Side-chain choices in a minibinder for phosphinothricin N-acetyltransferase

How does a binder grip a surface where alanines and prolines offer only small nonpolar patches among polar and acidic side chains? It must cover those patches closely without burying polar groups that then have no partner. This is the problem that a site on phosphinothricin N-acetyltransferase poses for a two-helix minibinder of 63 residues. All interfaces here are generated by a model, and the effects on binding are predictions from scoring them, with nothing measured.

Target sequence: MTKIRPSTESDISAVTAIYAHHVLTGTGTFETTPPSESDMQGRRADVLSKGLPYLVAEVDGGVIGFAYCNWFKPRPAYRFSAEDSIYLAPNAHGKGLGKLLLIELMSQAERCGVRKLIAVIGDSANAGSIGVHTSCGYDKVGVISACGWKFDRWLDIVLMEKTIGAGSSTPPVDPVA

Starting binder sequence: MSEEEEEELDEWYRELIKRIRKMIKKYSGSGSSSKKTRRRYLELLKIVLKAYEKFRRRRRRRR

Folding the sequences together gives this model.
Amino acid sequence: MTKIRPSTESDISAVTAIYAHHVLTGTGTFETTPPSESDMQGRRADVLSKGLPYLVAEVDGGVIGFAYCNWFKPRPAYRFSAEDSIYLAPNAHGKGLGKLLLIELMSQAERCGVRKLIAVIGDSANAGSIGVHTSCGYDKVGVISACGWKFDRWLDIVLMEKTIGAGSSTPPVDPVA
Amino acid sequence: MSEEEEEELDEWYRELIKRIRKMIKKYSGSGSSSKKTRRRYLELLKIVLKAYEKFRRRRRRRR
């Protein structure tokens, strides 16, 4: 049984393992040393302190993916624009789980008052992540070429965006502190 | 999860553990930066093994 749900503290060991895999083997993050479990707990707490979603994908009781969003930049003018992040264990890639995670993330972000979601996808060859975001209605904004260095090569990022909720048609409402 | 999917996830954990053990071995030198990096990977290995054991227990219970 597949379930997309809010994370709990007990999920973070699995989240840490999944993220470490992507740090060590892939370009979907430009981090090069896997964060500790304590680091990952702190990152989750930061997202939740802003009232933003931090979700896990659970299949038959096991966490095999996670997704969250956070302010695009740590400046107050960006508090209604969030960058999404999605990571899966390799056996879940291409099985629709990434789309399920992103759909629920978009829904919860909208309820939190987010008006724009932004994807910063490394590398430009990452057809899986680009495809998932495209399938959820994101539009490609552009490519910043050769801005990251990992695995002894230069990497691009692909920028994608999705307007959610009322978008820019109305002023935003500050989330309750 | 299908039996095939469970075997894929088991394999994924085993490969991740193997990769982390290689990093620990890589940073086995006597330099202080190697020692700090090795300790971080040792801590990471412990967390990944904990997650893997939870997965194996769930898999056994379904048999």
């Amino acid at each position: 049984m597949t379930k997309i749900r809010p994370s709990t503290e007990s999920d973070i060991s699995a989240v840490t393992a999944i993220y470490a895999h992507h740090v060590l083997t892939g370009t979907g993050t430009f981090e090069t040393t896997p964060p500790s479990e304590s680091d990952m707990q702190g990152r989750r707490a930061d997202v939740l302190s802003k009232g933003l979603p931090y979700l896990v994908a659970e299949v038959d009781g096991g966490v095999i993916g996670f997704a969250y969003c956070n302010w695009f930049k740590p400046r107050p003018a960006y508090r209604f624009s969030a960058e999404d992040s999605i990571y899966l264990a390799p056996n879940a890639h291409g099985k629709g789980l990434g789309k399920l995670l992103l759909i629920e993330l978009m829904s919860q972000a909208e309820r939190c008052g987010v008006r724009k979601l932004i994807a910063v996808i490394g590398d430009s060859a990452n057809a899986g992540s680009i495809g998932v975001h495209t399938s959820c209605g994101y539009d490609k904004v552009g490519v910043i070429s050769a801005c990251g260095w990992k695995f002894d090569r230069w990497l691009d990022i692909v920028l994608m965006e999705k307007t959610i909720g009322a978008g820019s048609s109305t002023p935003p409402v500050d989330p309750v502190a | 999860m299908s039996e095939e999917e469970e075997e894929e996830l088991d394999e994924w954990y085993r490969e991740l553990i193997k990769r982390i053990r290689k990093m620990i071995k890589k940073y086995s030198g006597s330099g202080s930066s190697s020692k700090k990096t090795r300790r971080r990977y040792l801590e990471l290995l412990k967390i990944v093994l904990k997650a893997y054991e939870k997965f194996r227990r769930r898999r056994r219970r379904r048999r």

Each variant carries substitutions in the template, the best binder so far, and is compared with it.

What happens when tryptophan 12 to phenylalanine is combined with threonine 37 to methionine? Trp12, in the first helix, touches target Ala17, Ile18, His21, Ala89 and Pro90 and hydrogen-bonds to His21, while Thr37, in the second, has no steady partner. The variant scores above the start and becomes the template. Phe12 gives up Ala17 and the hydrogen bond but keeps the rest, and Met37 reaches target Thr33. Binder Met1, Lys50 and Ala51 also gain contacts with target Asp60, Glu37 and Ser13, respectively. A smaller ring may seat better, or methionine may add useful surface, but neither substitution can be credited alone.

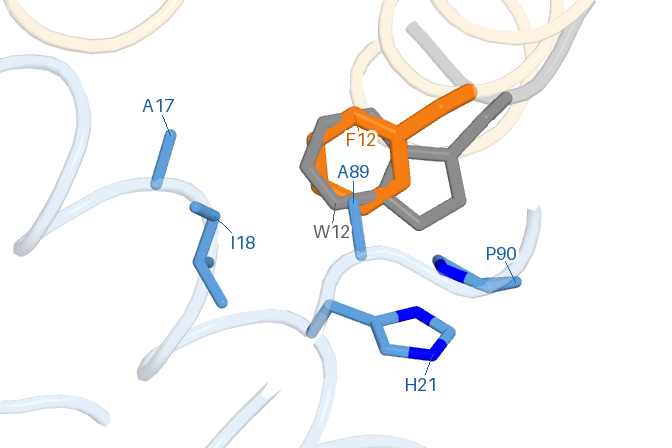
Tryptophan 12 to phenylalanine, with the old side chain gray, the new one orange, and target Ala17, Ile18, His21, Ala89 and Pro90 blue. The close-ups each come from a single predicted structure, whose polar contacts are dashed; the text counts only contacts that most of the models share.

How does the binder fare with glutamate 8 to alanine and arginine 40 to glutamate? Glu8 lies against target Asn91, while Arg40 touches target Thr33 and hydrogen-bonds to the backbone of Pro34. The pair scores far below the template and is dropped. No reliable bound arrangement emerges. Glutamate cannot donate arginine's hydrogen bond and may be repelled by nearby target Asp39, though this variant alone cannot assign blame.

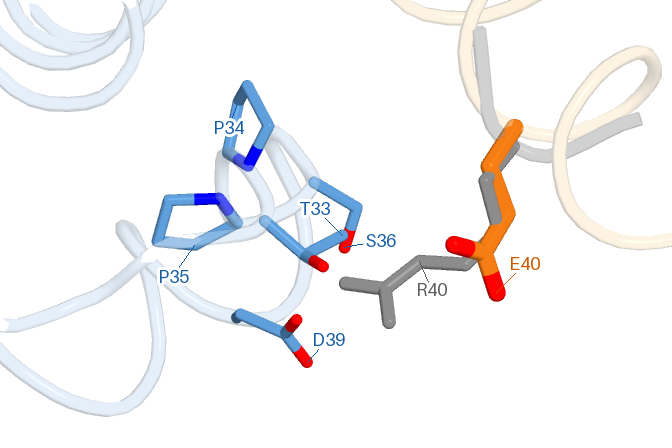
Arginine 40 to glutamate, beside target Thr33, Pro34, Pro35, Ser36 and Asp39.

What follows from tyrosine 13 to isoleucine together with methionine 23 to tyrosine? Both sit in the first helix, where Tyr13 only grazes target Ala14 and Ala17, and Met23 just reaches target Leu24. The substitutions are predicted to destabilize the complex greatly, leaving the binder's placement uncertain, and the template stays. Such faint original contacts do not explain so large a loss.

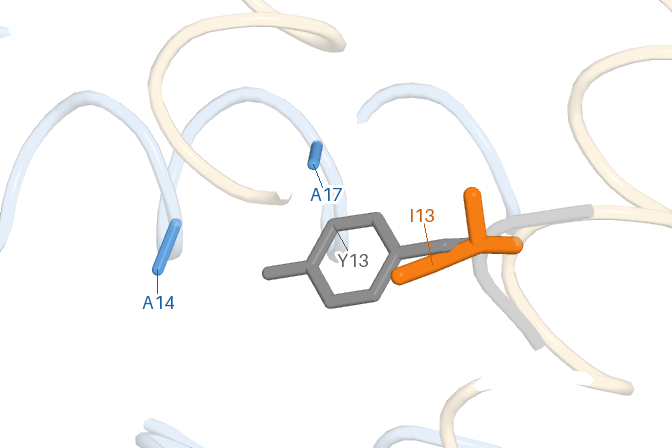
Tyrosine 13 to isoleucine near target Ala14 and Ala17, with the variant laid onto the template's pose.

What does tyrosine 41 to isoleucine do in the second helix, where the ring rests against target Leu24 and Pro34? This variant falls far below the template and is set aside. The model cannot place it with confidence. A short, branched side chain probably fails to cover the surface that the broad ring spans.

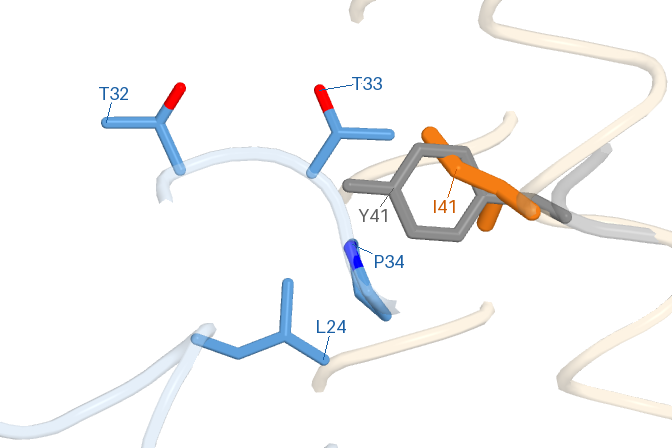
Tyrosine 41 to isoleucine, with target Leu24, Thr32, Thr33 and Pro34.

Where do leucine 9 to tryptophan and arginine 40 to histidine leave the design? Leu9 touches target Gly62 and Ile64, and Arg40 meets target Thr33 and the Pro34 backbone. The variant scores below the template, so neither is kept. Trp9 contacts target Ile64, Ala89 and Asn91, while His40 preserves arginine's contacts and adds target Ser36. Binder Leu16 gains target Ala20, but Met1 stops resting against target Asp60 and Tyr41 loses target Leu24. The bulky tryptophan may shift the binder, although its effect cannot be separated from histidine's.

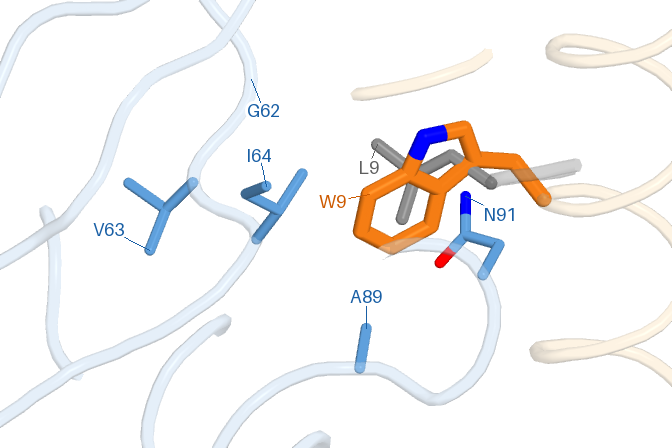
Leucine 9 to tryptophan, among target Gly62, Val63, Ile64, Ala89 and Asn91.

What is the effect of valine 48 to arginine, at a second-helix position facing target Ala17? A large destabilization is predicted, and valine stays. The variant has no dependable docked structure. Valine suits alanine's methyl group, whereas a long, charged side chain likely lacks both room and a partner there.

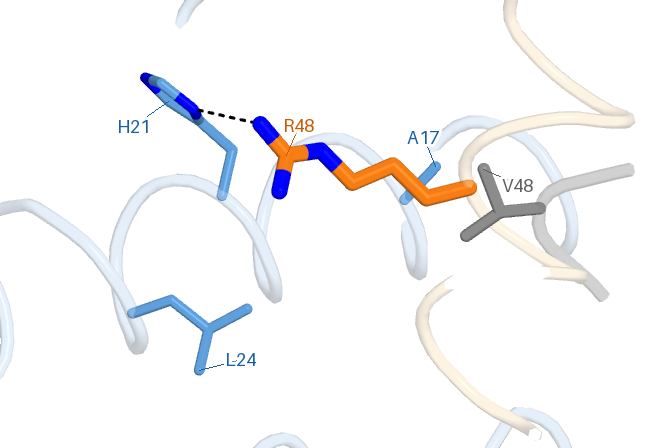
Valine 48 to arginine, near target Ala17, His21 and Leu24.

How does glutamate 8 to alanine behave by itself, given that Glu8 lies in the first helix against target Asn91? It is predicted to stabilize the complex and enters the template. Ala8 keeps Asn91, and both it and binder Leu9 now touch target Ala92. A small, uncharged side chain may let the helix approach this loop more easily. The result also points to Glu40 as the likely cause of the earlier pair's loss.

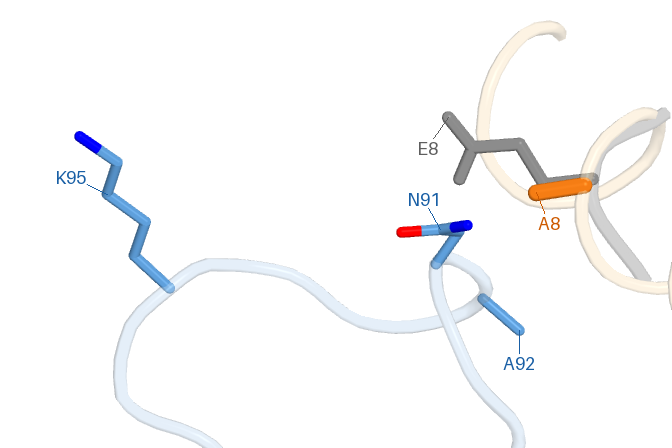
Glutamate 8 to alanine, with target Asn91, Ala92 and Lys95.

What comes of alanine 51 to valine, where the second helix meets target Ser13? The variant scores above the template and replaces it. Val51 touches target Ala14 as well as Ser13, and binder Lys50 gains a hydrogen bond to Ser13. Meanwhile, binder Ala8 and Leu9 lose target Ala92, and Leu9 also loses target Gly62. Fuller coverage of the target helix by valine's extra methyl groups seems to outweigh those losses.

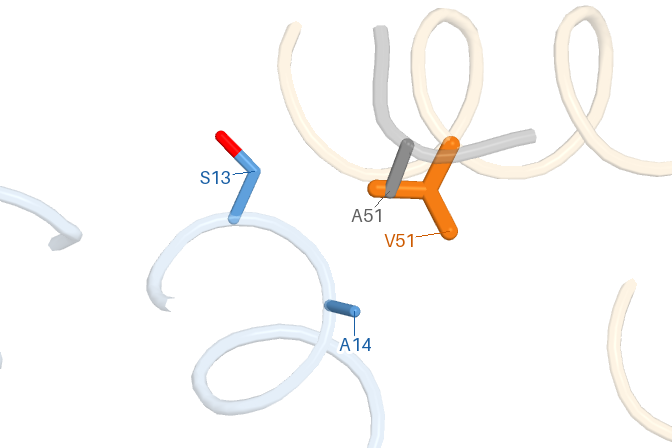
Alanine 51 to valine, beside target Ser13 and Ala14.

Does lysine 50 to arginine alter the prediction, with Lys50 hydrogen-bonded to target Ser13? The variant scores about level with the template, which keeps its lysine. Arg50 retains the hydrogen bond and adds a salt bridge to target Glu37. The cost of drawing those charges away from water may cancel their attraction.

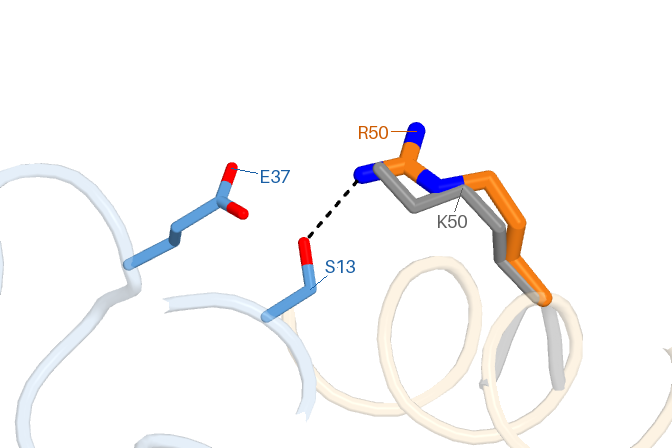
Lysine 50 to arginine, with target Ser13 and Glu37.

How does the complex respond to isoleucine 47 to tryptophan? Ile47, in the second helix, nestles among target Ser13, Thr16 and Glu37. The substitution is predicted to destabilize the complex severely and is discarded. With no trustworthy placement, new contacts are unknown, but the large, rigid indole probably crowds a space that accommodates isoleucine.

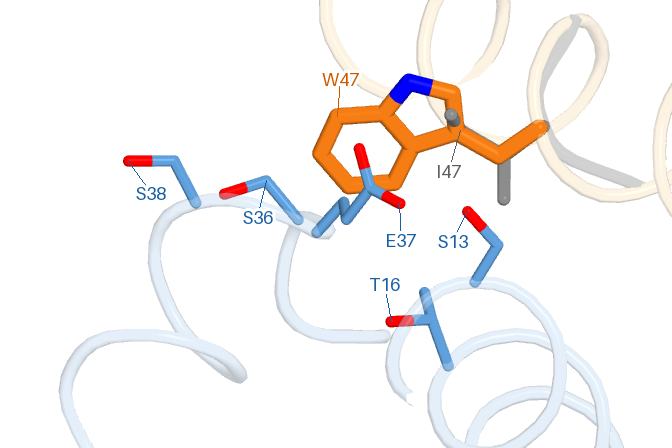
Isoleucine 47 to tryptophan, with the variant laid onto the template's pose near target Ser13, Thr16, Ser36, Glu37 and Ser38.

What if lysine 50 to arginine comes with arginine 62 to serine? Lys50 bonds to target Ser13, and Arg62, near the binder's end, leans on target Asp60. Predicted stability is essentially unchanged, and the template stands. Arg50 again engages target Ser13 and Glu37, while Ser62 has no lasting contact. Since Arg50 alone is neutral, the Arg62 contact appears to contribute little.

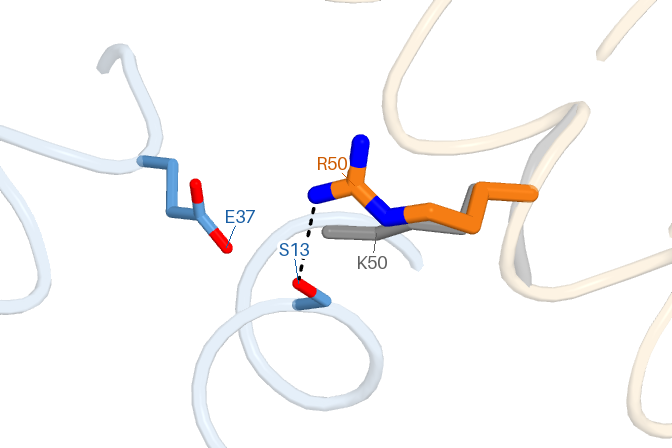
Lysine 50 to arginine in the paired variant, beside target Ser13 and Glu37.

What results from leucine 42 to glutamate, at a second-helix position without a steady target contact? The score stays about the same, and the substitution is not adopted. Glu42 finds no partner on the target either, which probably explains why the new charge is tolerated.

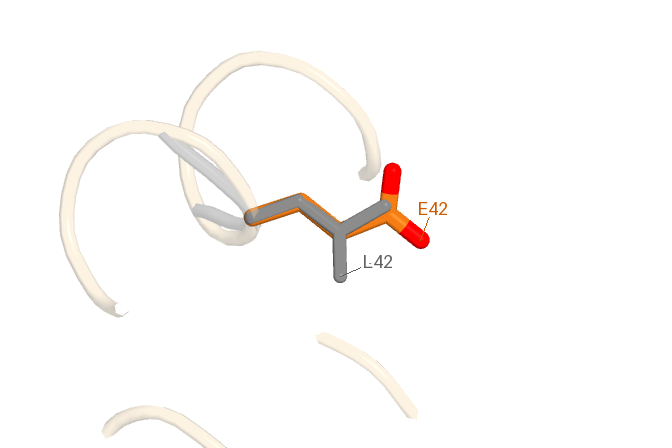
Leucine 42 to glutamate, with no target residue close enough to draw.

How does glutamate 15 to aspartate compare, given that Glu15 in the first helix makes no persistent target contact? It roughly ties with the template, which is retained. Asp15 also stays clear of the target, although binder Leu16 picks up target Ala20. Shortening a side chain outside the interface while keeping its charge seems to matter little.

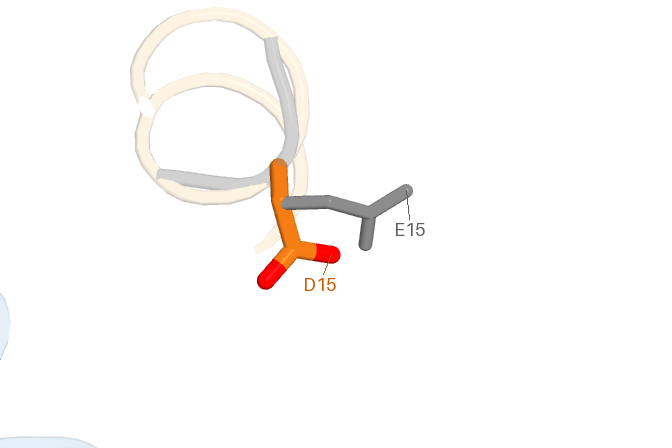
Glutamate 15 to aspartate, with no target residue within drawing range.

What do arginine 19 to isoleucine and leucine 42 to glutamate do together? Arg19, in the first helix, lies along target Leu24 and Thr25, while Leu42 has no regular partner. The pair scores much like the template and is not carried forward. Ile19 keeps only Leu24, and Glu42 remains unengaged, suggesting that contact with Thr25 is dispensable.

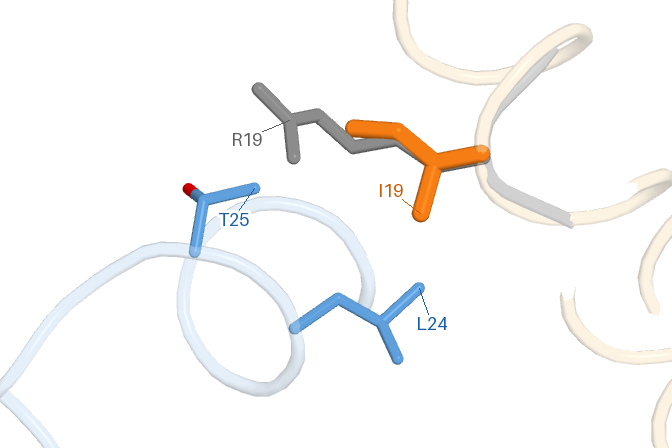
Arginine 19 to isoleucine, next to target Leu24 and Thr25.

And what of arginine 19 to aspartate, which reverses the charge of the residue touching target Leu24 and Thr25? It is predicted neither to stabilize nor to destabilize the complex appreciably, so arginine remains. Asp19 merely brushes those residues. Elsewhere, binder Glu5 hydrogen-bonds to target His93, and binder Phe12 and Leu16 gain target Ile18 and Ala20, respectively. These gains might compensate, but the similar result with isoleucine suggests that position 19 simply carries little weight.

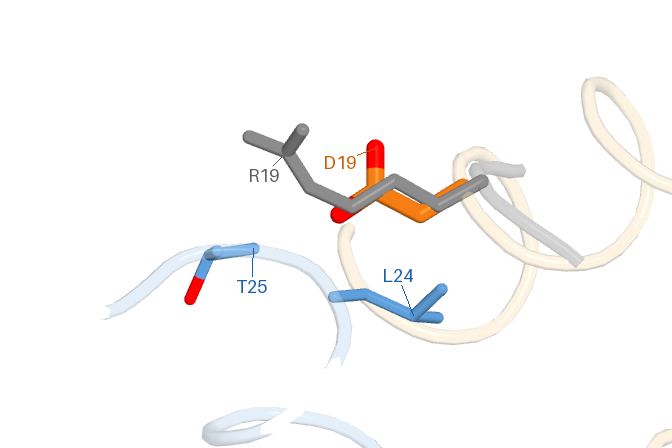
Arginine 19 to aspartate, next to target Leu24 and Thr25.

Where does arginine 39 to lysine land, when Arg39 in the second helix has no consistent target contact? It scores on a par with the template and is left out. Lys39 likewise has no partner, so this charge-preserving exchange probably leaves the interface alone.

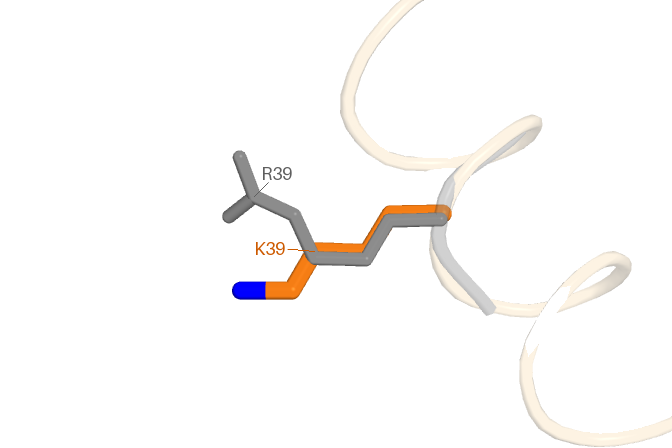
Arginine 39 to lysine, with no target residue near enough to show.

What is predicted for leucine 49 to glutamate with lysine 50 to arginine? Leu49 has no stable target contact, and Lys50 hydrogen-bonds to target Ser13. The score hardly moves, and the template holds. Glu49 stays out of the interface, while Arg50 keeps the hydrogen bond and pairs with target Glu37. Once again, that salt bridge appears to bring no net benefit.

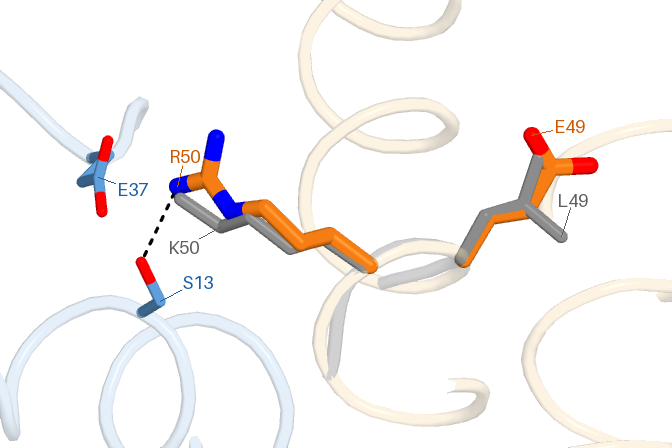
Lysine 50 to arginine and leucine 49 to glutamate, with target Ser13 and Glu37.

The best design overall combines glutamate 8 to alanine, tryptophan 12 to phenylalanine, threonine 37 to methionine and alanine 51 to valine. It scores far above the start, and its interface is predicted with confidence.

Final binder sequence: MSEEEEEALDEFYRELIKRIRKMIKKYSGSGSSSKKMRRRYLELLKIVLKVYEKFRRRRRRRR

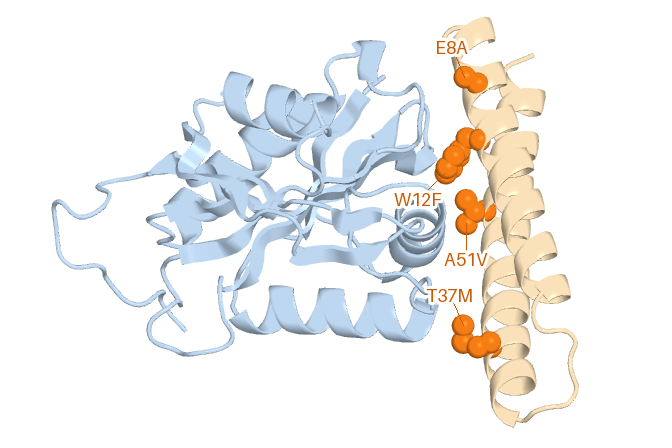
The whole final complex, with the target pale blue, the binder pale orange and the side chains that differ from the start as orange spheres.

The predictions favor closely sized nonpolar side chains along the target helix that carries Ser13, Ala17 and His21. Binder Phe12, Leu16, Leu44, Ile47, Val48 and Val51 cover this surface, though the two leucines are never varied. Modest growth to valine helps at position 51, whereas tryptophan at 47 and arginine at 48 are strongly disfavored. Toward target Asn91 and Ile64, the predictions favor a small alanine at binder position 8 and give no reason to enlarge Leu9.

At the target loop around Thr33 and Pro34, they favor tyrosine's ring at binder position 41 and, by inference, a hydrogen-bond donor at 40, where the final design's arginine also forms a salt bridge with target Asp39. Binder Met37 and Phe12 are supported only as a pair. Choices to avoid include isoleucine at 41, probably an acid at 40, and the combination of Ile13 with Tyr23. Binder positions 15, 19, 39, 42, 49, 50 and 62 tolerate the substitutions tried, so the predictions reward a close fit more than an added salt bridge to target Glu37.